Client: The target is a bacterial DUF1499 domain-containing protein.

Target sequence: MVSEAPGKLTPCPDTPNCVSSLAGDKNHFIEPISYEGEKAVAQHELLGVLNSFNRVRIVEIEEDYIHAEFVSFIFRFVDDVEFYFDNAKKLIQVRSASRTGYSDLGVNRRRIEEIRKQFDQKEQPS

Starting minibinder: HNMKELIKEMKELMKEMPEPLREFFIEVVKQIKKEAKSDEELYDMLSEAVPDFAIYVAMLKEAANQ

The two are predicted to dock like this:
């Protein structure tokens, strides 16, 4: 049950409802989130960002790993959003995937980009 | 907030819906309009509901191709 950090970010399936910073193909690839400074500070900031979204449940927090569930407003579709902190590279590897359906119409990608935007604002406020 | 663009998306999406789903969507929009306490809250609630319906429509289209 205790997963290694790389094992927790499993590959995306072939369906167009998953993005991952570890994906090798451009259709599933999304940039990881960069941070500076201490991992613990970056993790705290990320949790604050996640808790600002509606219908988010933080289901697991580990030293280098966060798993959140995002639930849609009407049909209650669940997307799994996972973060792994690669502190040696100062990167947060990400995976955002829908549990059901075929196409997410870009929702998972837009979610990660919105998270990045808010996180970057916390990291380097001017 | 771009309510005009959201309304355009809603109109396009409704064209793709089977009639029972369209009727449900219209009822959901009516309920959101009743519950929203401000233009900001109205936009926020619609902007969450519209993509949810769009994904459901995409699922229906995929099932129809089988």
């Amino acid at each position: 049950m205790v997963s290694e950090a790389p094992g927790k970010l499993t590959p995306c399936p072939d369906t167009p409802n998953c993005v991952s910073s570890l994906a090798g193909d451009k259709n599933h690839f999304i940039e990881p989130i960069s941070y500076e400074g201490e991992k613990a500070v970056a993790q705290h900031e990320l949790l604050g960002v996640l808790n600002s979204f509606n219908r988010v449940r933080i289901v697991e927090i580990e030293e280098d790993y966060i798993h959140a569930e995002f639930v849609s407003f009407i049909f209650r579709f669940v997307d799994d959003v996972e973060f792994y902190f690669d502190n040696a590279k100062k990167l947060i590897q990400v995976r955002s995937a829908s549990r059901t359906g075929y196409s997410d119409l870009g929702v998972n990608r837009r979610r990660i980009e919105e998270i990045r935007k808010q996180f970057d604002q916390k990291e380097q406020p001017s | 907030h771009n309510m005009k663009e959201l309304i355009k998306e809603m109109k396009e999406l409704m064209k793709e819906m089977p009639e029972p789903l369209r009727e449900f969507f219209i009822e959901v929009v009516k309920q959101i309009k009743k519950e929203a306490k401000s233009d900001e809250e109205l936009y926020d609630m619609l902007s969450e509901a519209v993509p949810d319906f769009a994904i459901y429509v995409a699922m229906l289209k995929e099932a129809a191709n089988q």

Consultant: All structures and binding effects discussed here are computed predictions, with no laboratory measurement behind them.

Client: The first variant changes the binder by Y56M and A58V. How does it do?

Consultant: It ranks better than the start and becomes the incumbent, the design that further mutations build on. M56 keeps the tyrosine's contacts with target F75 and F77. Where A58 only grazed target S103, V58 rests against L105, although binder I55 loses target V107. The added hydrophobic packing may help, but neither mutation can be credited alone.

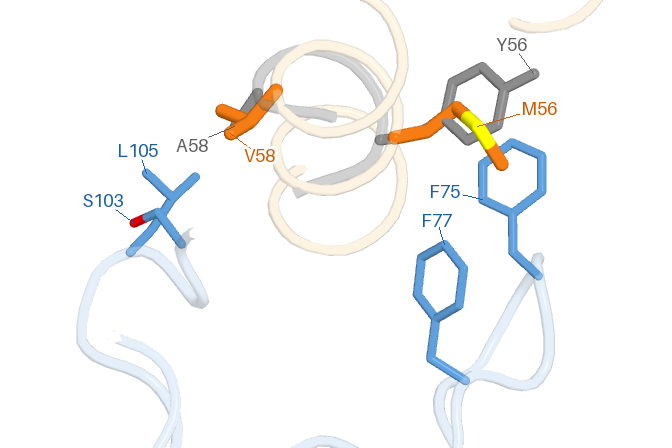
Y56M and A58V near target F75, F77, S103 and L105, with old side chains gray, new ones orange and target residues blue. In every panel, a dashed line is a polar contact in that particular model; the text follows the consensus of the predictions, so the two can differ.

Client: What about I55W?

Consultant: Predicted binding is far weaker, so the incumbent stays. Isoleucine fits against target F77, D104 and L105. Tryptophan keeps F77 and D104 and reaches S72 and V107, but gives up L105. Its broad, rigid ring probably suits this space less well than a compact aliphatic chain.

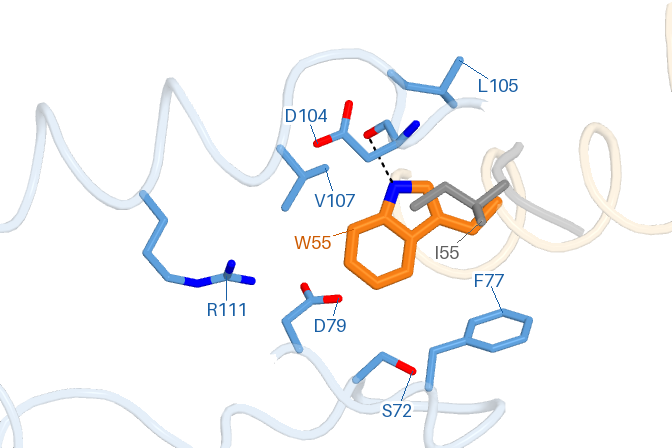
I55W among target S72, F77, D104, L105 and V107.

Client: And Q31E?

Consultant: It ranks about the same and is not kept. Neither glutamine nor glutamate at this helix 2 position makes lasting contact with the target, which may be why the added charge matters little.

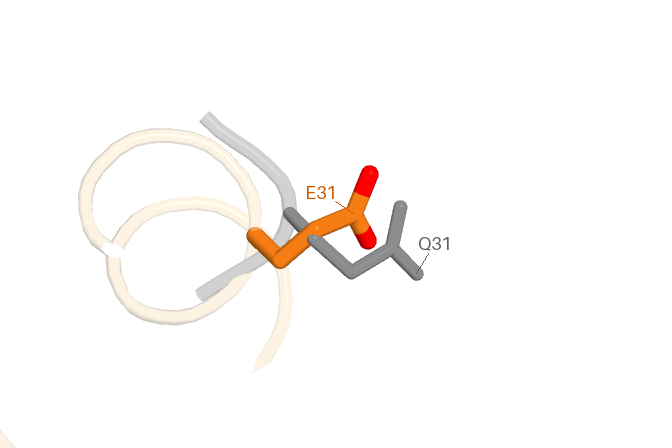
Q31E, with no target residue near enough to draw.

Client: How does I32D with F53Y fare?

Consultant: It ranks far worse. In the incumbent, I32 brushes target F73 and F53 lies against target I74 and F75. The variant cannot be reliably placed on the target, so its contacts are unknown. A charge or a hydroxyl could be costly beside that hydrophobic loop, but their effects cannot be separated.

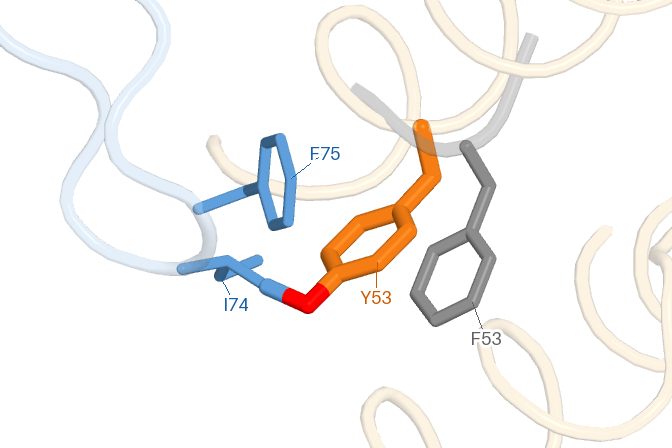
F53Y beside target I74 and F75.

Client: What happens with A49Q and I55L?

Consultant: Predicted binding is much weaker, and the pair is dropped. The small A49 sits against target F73 and I74, and I55 against target F77, D104 and L105, while the variant has no dependable bound arrangement. Glutamine might crowd the loop, though this pair alone cannot assign blame.

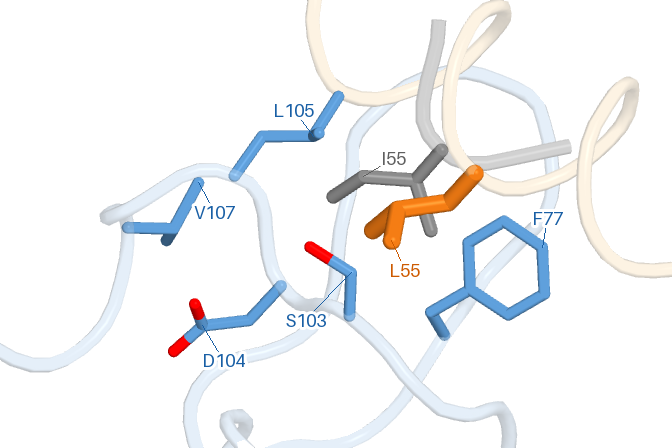
I55L near target F77, D104, L105 and V107.

Client: And P51E?

Consultant: Predicted binding is stronger, making this the new incumbent. Proline has no lasting target contact, whereas glutamate lies against target V107 and forms a salt bridge with R110. Elsewhere, binder L21 gains target F75 and binder A49 loses target I74. The charge pairing is a plausible cause, and removing a proline may also steady helix 3.

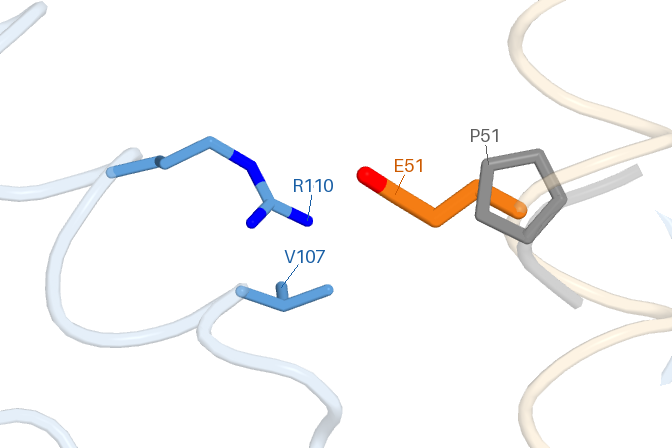
P51E with target V107 and R110.

Client: What does D52W do?

Consultant: It ranks far below the incumbent. D52 hydrogen-bonds to target S72 and the backbone of I74 and F75, while nestling against those two residues. With tryptophan, no trustworthy pose emerges. A small carboxylate can accept hydrogen bonds from a loop's backbone amides, a role the bulky indole presumably cannot fill.

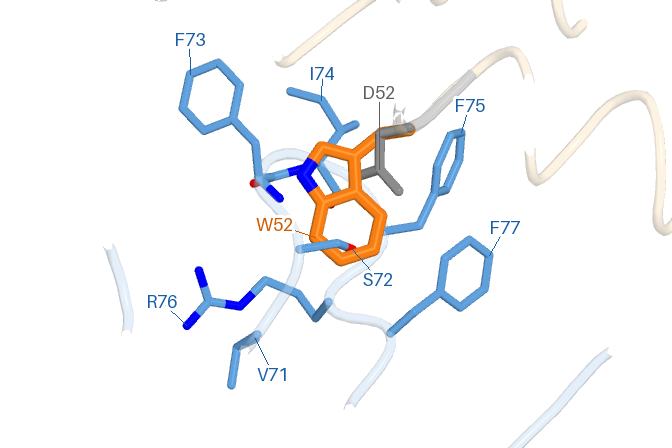
D52W laid onto the earlier design's pose, near target S72, F73, I74 and F75.

Client: How about E35Q?

Consultant: Predicted binding is essentially unchanged, and E35 stays. Neither side chain engages the target steadily from this part of helix 2, so removing the charge seems to cost the interface nothing.

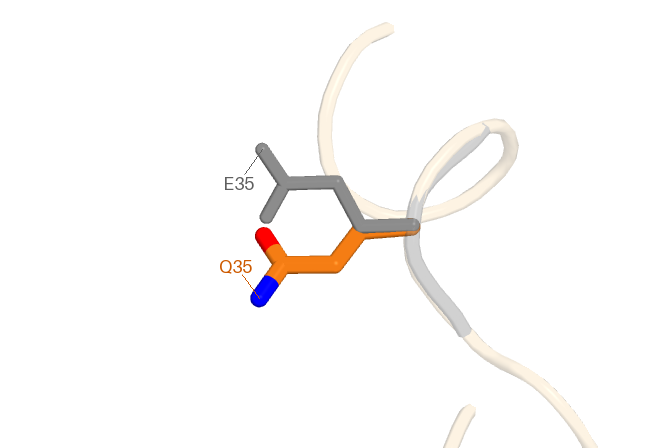
E35Q, with no target residue within drawing range.

Client: And D52L?

Consultant: This variant ranks far worse. Leucine is closer to aspartate in shape, but its side chain cannot hydrogen-bond to target S72 or the I74 and F75 backbone, and the binder's placement becomes uncertain. That suggests the position needs polar chemistry despite its hydrophobic surroundings.

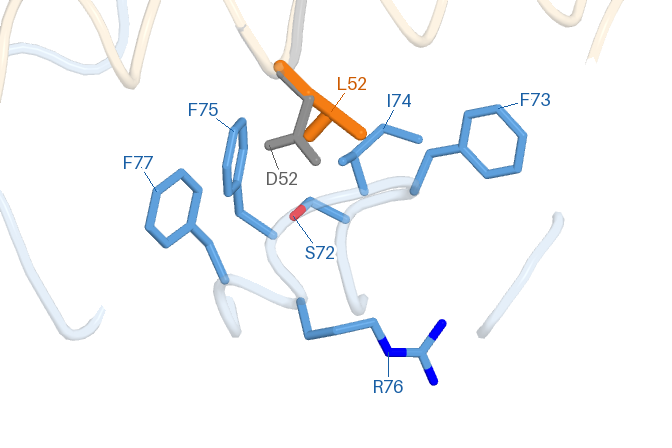
D52L laid onto the earlier design's pose, beside target S72, F73, I74 and F75.

Client: What comes of F24Y with V58G?

Consultant: Predicted binding is weaker, so neither is kept. Y24 still meets target I74 and F75, as phenylalanine does, but glycine gives up valine's contact with target L105. Lost packing and glycine's poor helix propensity could explain the result, though the new hydroxyl may contribute.

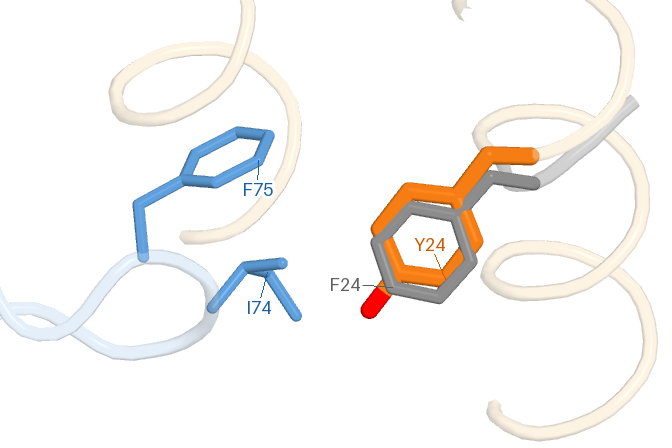
F24Y next to target I74 and F75.

Client: What about L21M?

Consultant: It ranks roughly level, and the incumbent stands. Leucine touches target F75 from helix 2, while methionine has no persistent target contact. That contact therefore appears dispensable.

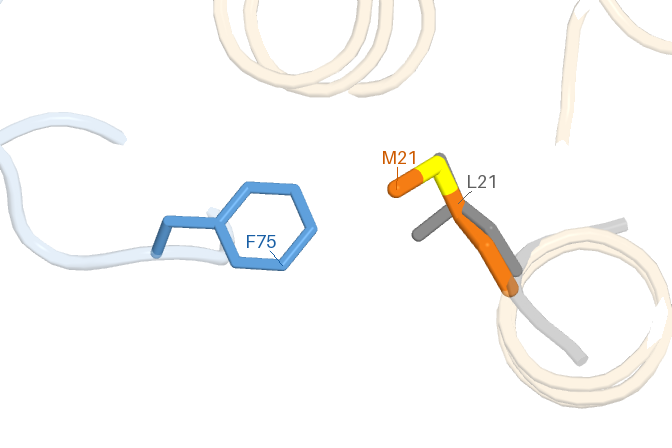
L21M near target F75.

Client: How do M45K and D52F do together?

Consultant: They rank far worse. In the incumbent, M45 leans on target F73 and D52 bonds to target S72 and the loop backbone; the variant has no convincing docked position. Losing aspartate could be enough, judging by the single mutations there, so lysine's own effect is unknown.

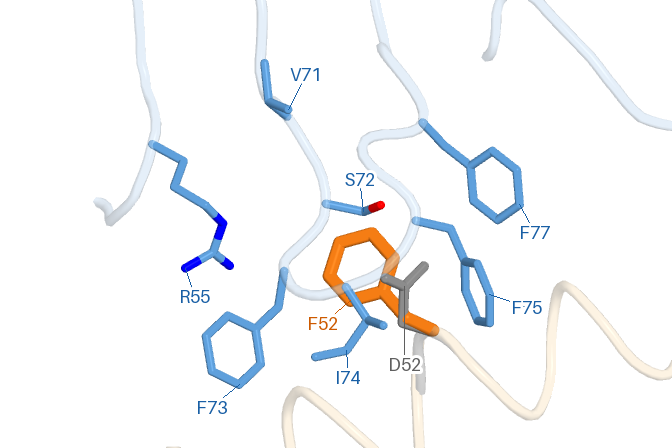
D52F laid onto the earlier design's pose, among target S72, F73, I74, F75 and F77.

Client: And M45L with M59W?

Consultant: Predicted binding is weaker, and both methionines stay. L45 still touches target F73, and W59 still touches target F77 and G101. With the partners unchanged, the contacts do not explain the decline.

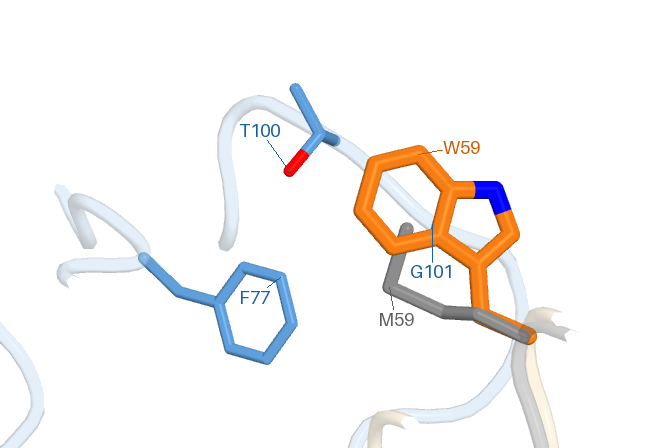
M59W beside target F77, T100 and G101.

Client: What is the result of A49D and D52I?

Consultant: The pair ranks far worse. A49 normally abuts target F73, and D52 holds target S72 and the I74 and F75 backbone, but the variant yields no reliable complex. Isoleucine lacks the hydrogen-bonding group, and an aspartate one helical turn away apparently cannot stand in.

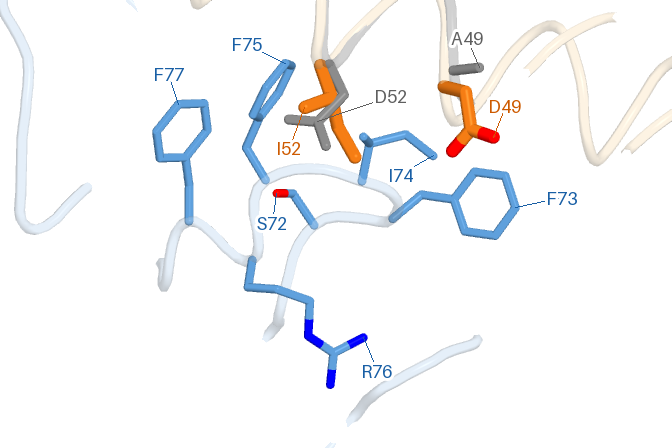
A49D and D52I laid onto the earlier design's pose, near target S72, F73, I74 and F75.

Client: How about I55N with V58L?

Consultant: Predicted binding is far weaker. I55 touches target F77 and L105, while asparagine retains only F77. L58 preserves valine's contact with target L105. A polar amide in a hydrophobic spot is the likelier problem, although the larger residue at 58 cannot be cleared.

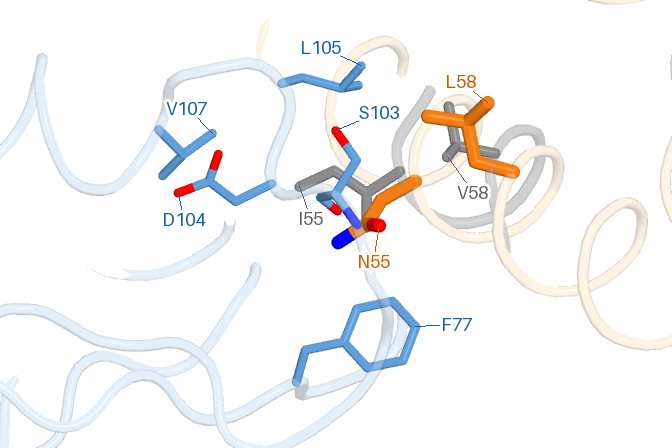
I55N and V58L with target F77, S103, D104, L105 and V107.

Client: And E48N with V58Y?

Consultant: That ranks far worse than the incumbent. N48 stays against target F73 but loses glutamate's salt bridge to target R55. Y58 keeps target L105 and adds S103. Binder L21 also loses target F75, and binder E62 loses target Y102. The missing charge pair, a shift caused by the bulky tyrosine, or both could be responsible.

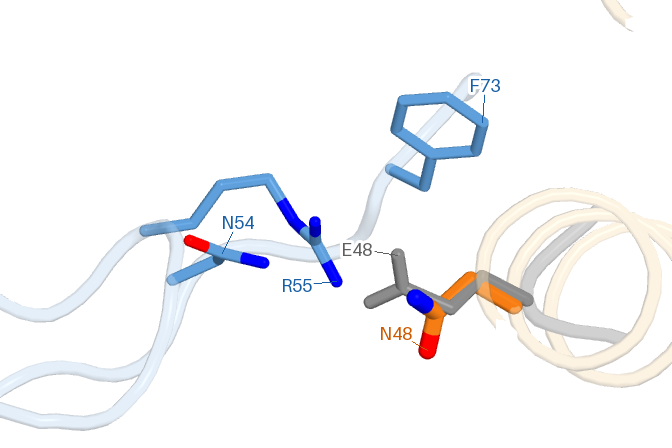
E48N near target N54, R55 and F73.

Client: What do L21F and F24P do?

Consultant: Predicted binding weakens, so they are set aside. L21 touches target F75 and F24 touches target I74 and F75, but neither replacement holds a contact, although binder A49 regains target I74. Helix 2 probably covers the loop less well, and proline may also distort it.

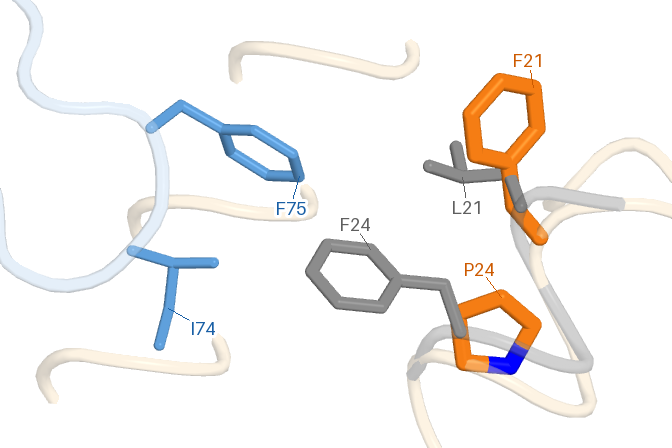
L21F and F24P beside target I74 and F75.

Client: What about I55L with M59K?

Consultant: It ranks better and becomes the incumbent. L55 keeps isoleucine's contacts with target F77 and L105 and adds D104 and V107. K59 retains methionine's contact with target F77, loses G101, and hydrogen-bonds to the side chain and backbone of T100. Binder E62 gains hydrogen bonds to the backbone of target Y102 and S103.

Lysine plausibly fits because its hydrocarbon stem can cover a ring while its amine reaches polar groups, but neither mutation is isolated. Since L55 is accommodated here, A49Q looks the likelier cause of the earlier pair's decline.

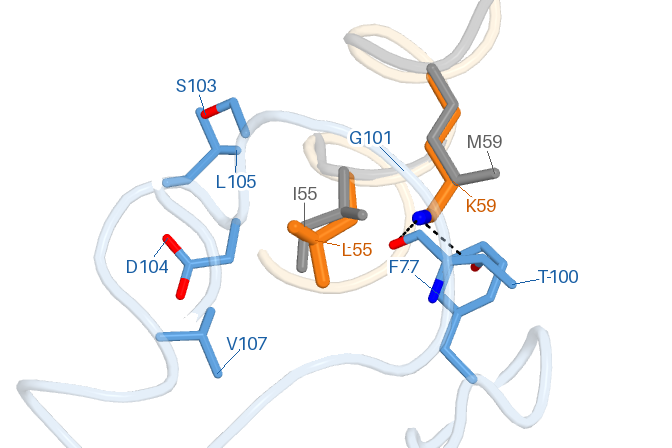
I55L and M59K among target F77, T100, G101, D104, L105 and V107.

Client: Which design is best overall?

Consultant: This incumbent, carrying P51E, I55L, Y56M, A58V and M59K. It ranks far better than the start, and its interface is predicted with confidence.

Final sequence: HNMKELIKEMKELMKEMPEPLREFFIEVVKQIKKEAKSDEELYDMLSEAVEDFALMVVKLKEAANQ

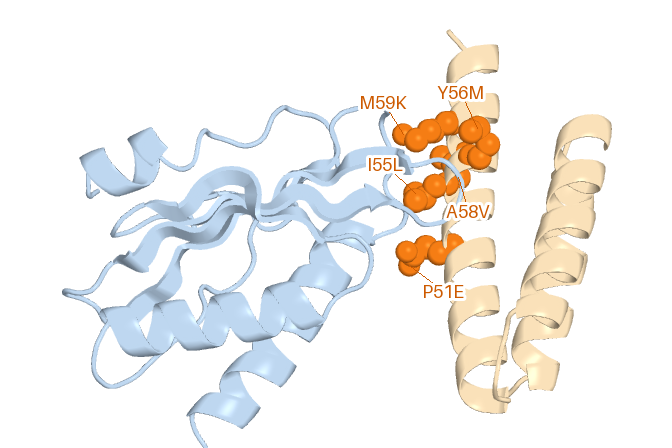
The final complex, with the target pale blue, the binder pale orange and side chains that differ from the start as orange spheres.

Client: So what does this target want from a binder?

Consultant: The predictions most clearly favor aspartate at binder position 52, hydrogen-bonded to target S72 and the backbone from F73 to F75. Every variant replacing it ranks far worse, though all those replacements are hydrophobic. Around it, binder F24, V28, I32, M45, A49, F53 and M56 give nonpolar cover to target F73, I74, F75 and F77.

Along helix 3, the favored design has a medium aliphatic side chain at 55 and valine at 58, both meeting target L105. Glutamates at 48 and 51 pair with target R55 and R110, and only the gain at 51 is shown by a single mutation. Lysine at 59 and glutamate at 62 bond to the target loop running from T100 to S103.

The predictions disfavor tryptophan at 55. Paired mutations suggest, less firmly, avoiding a polar residue at 55, larger polar residues at 49, loss of charge at 48, glycine or tyrosine at 58, and proline at 24. Conservative changes at 21, 31 and 35 make little predicted difference.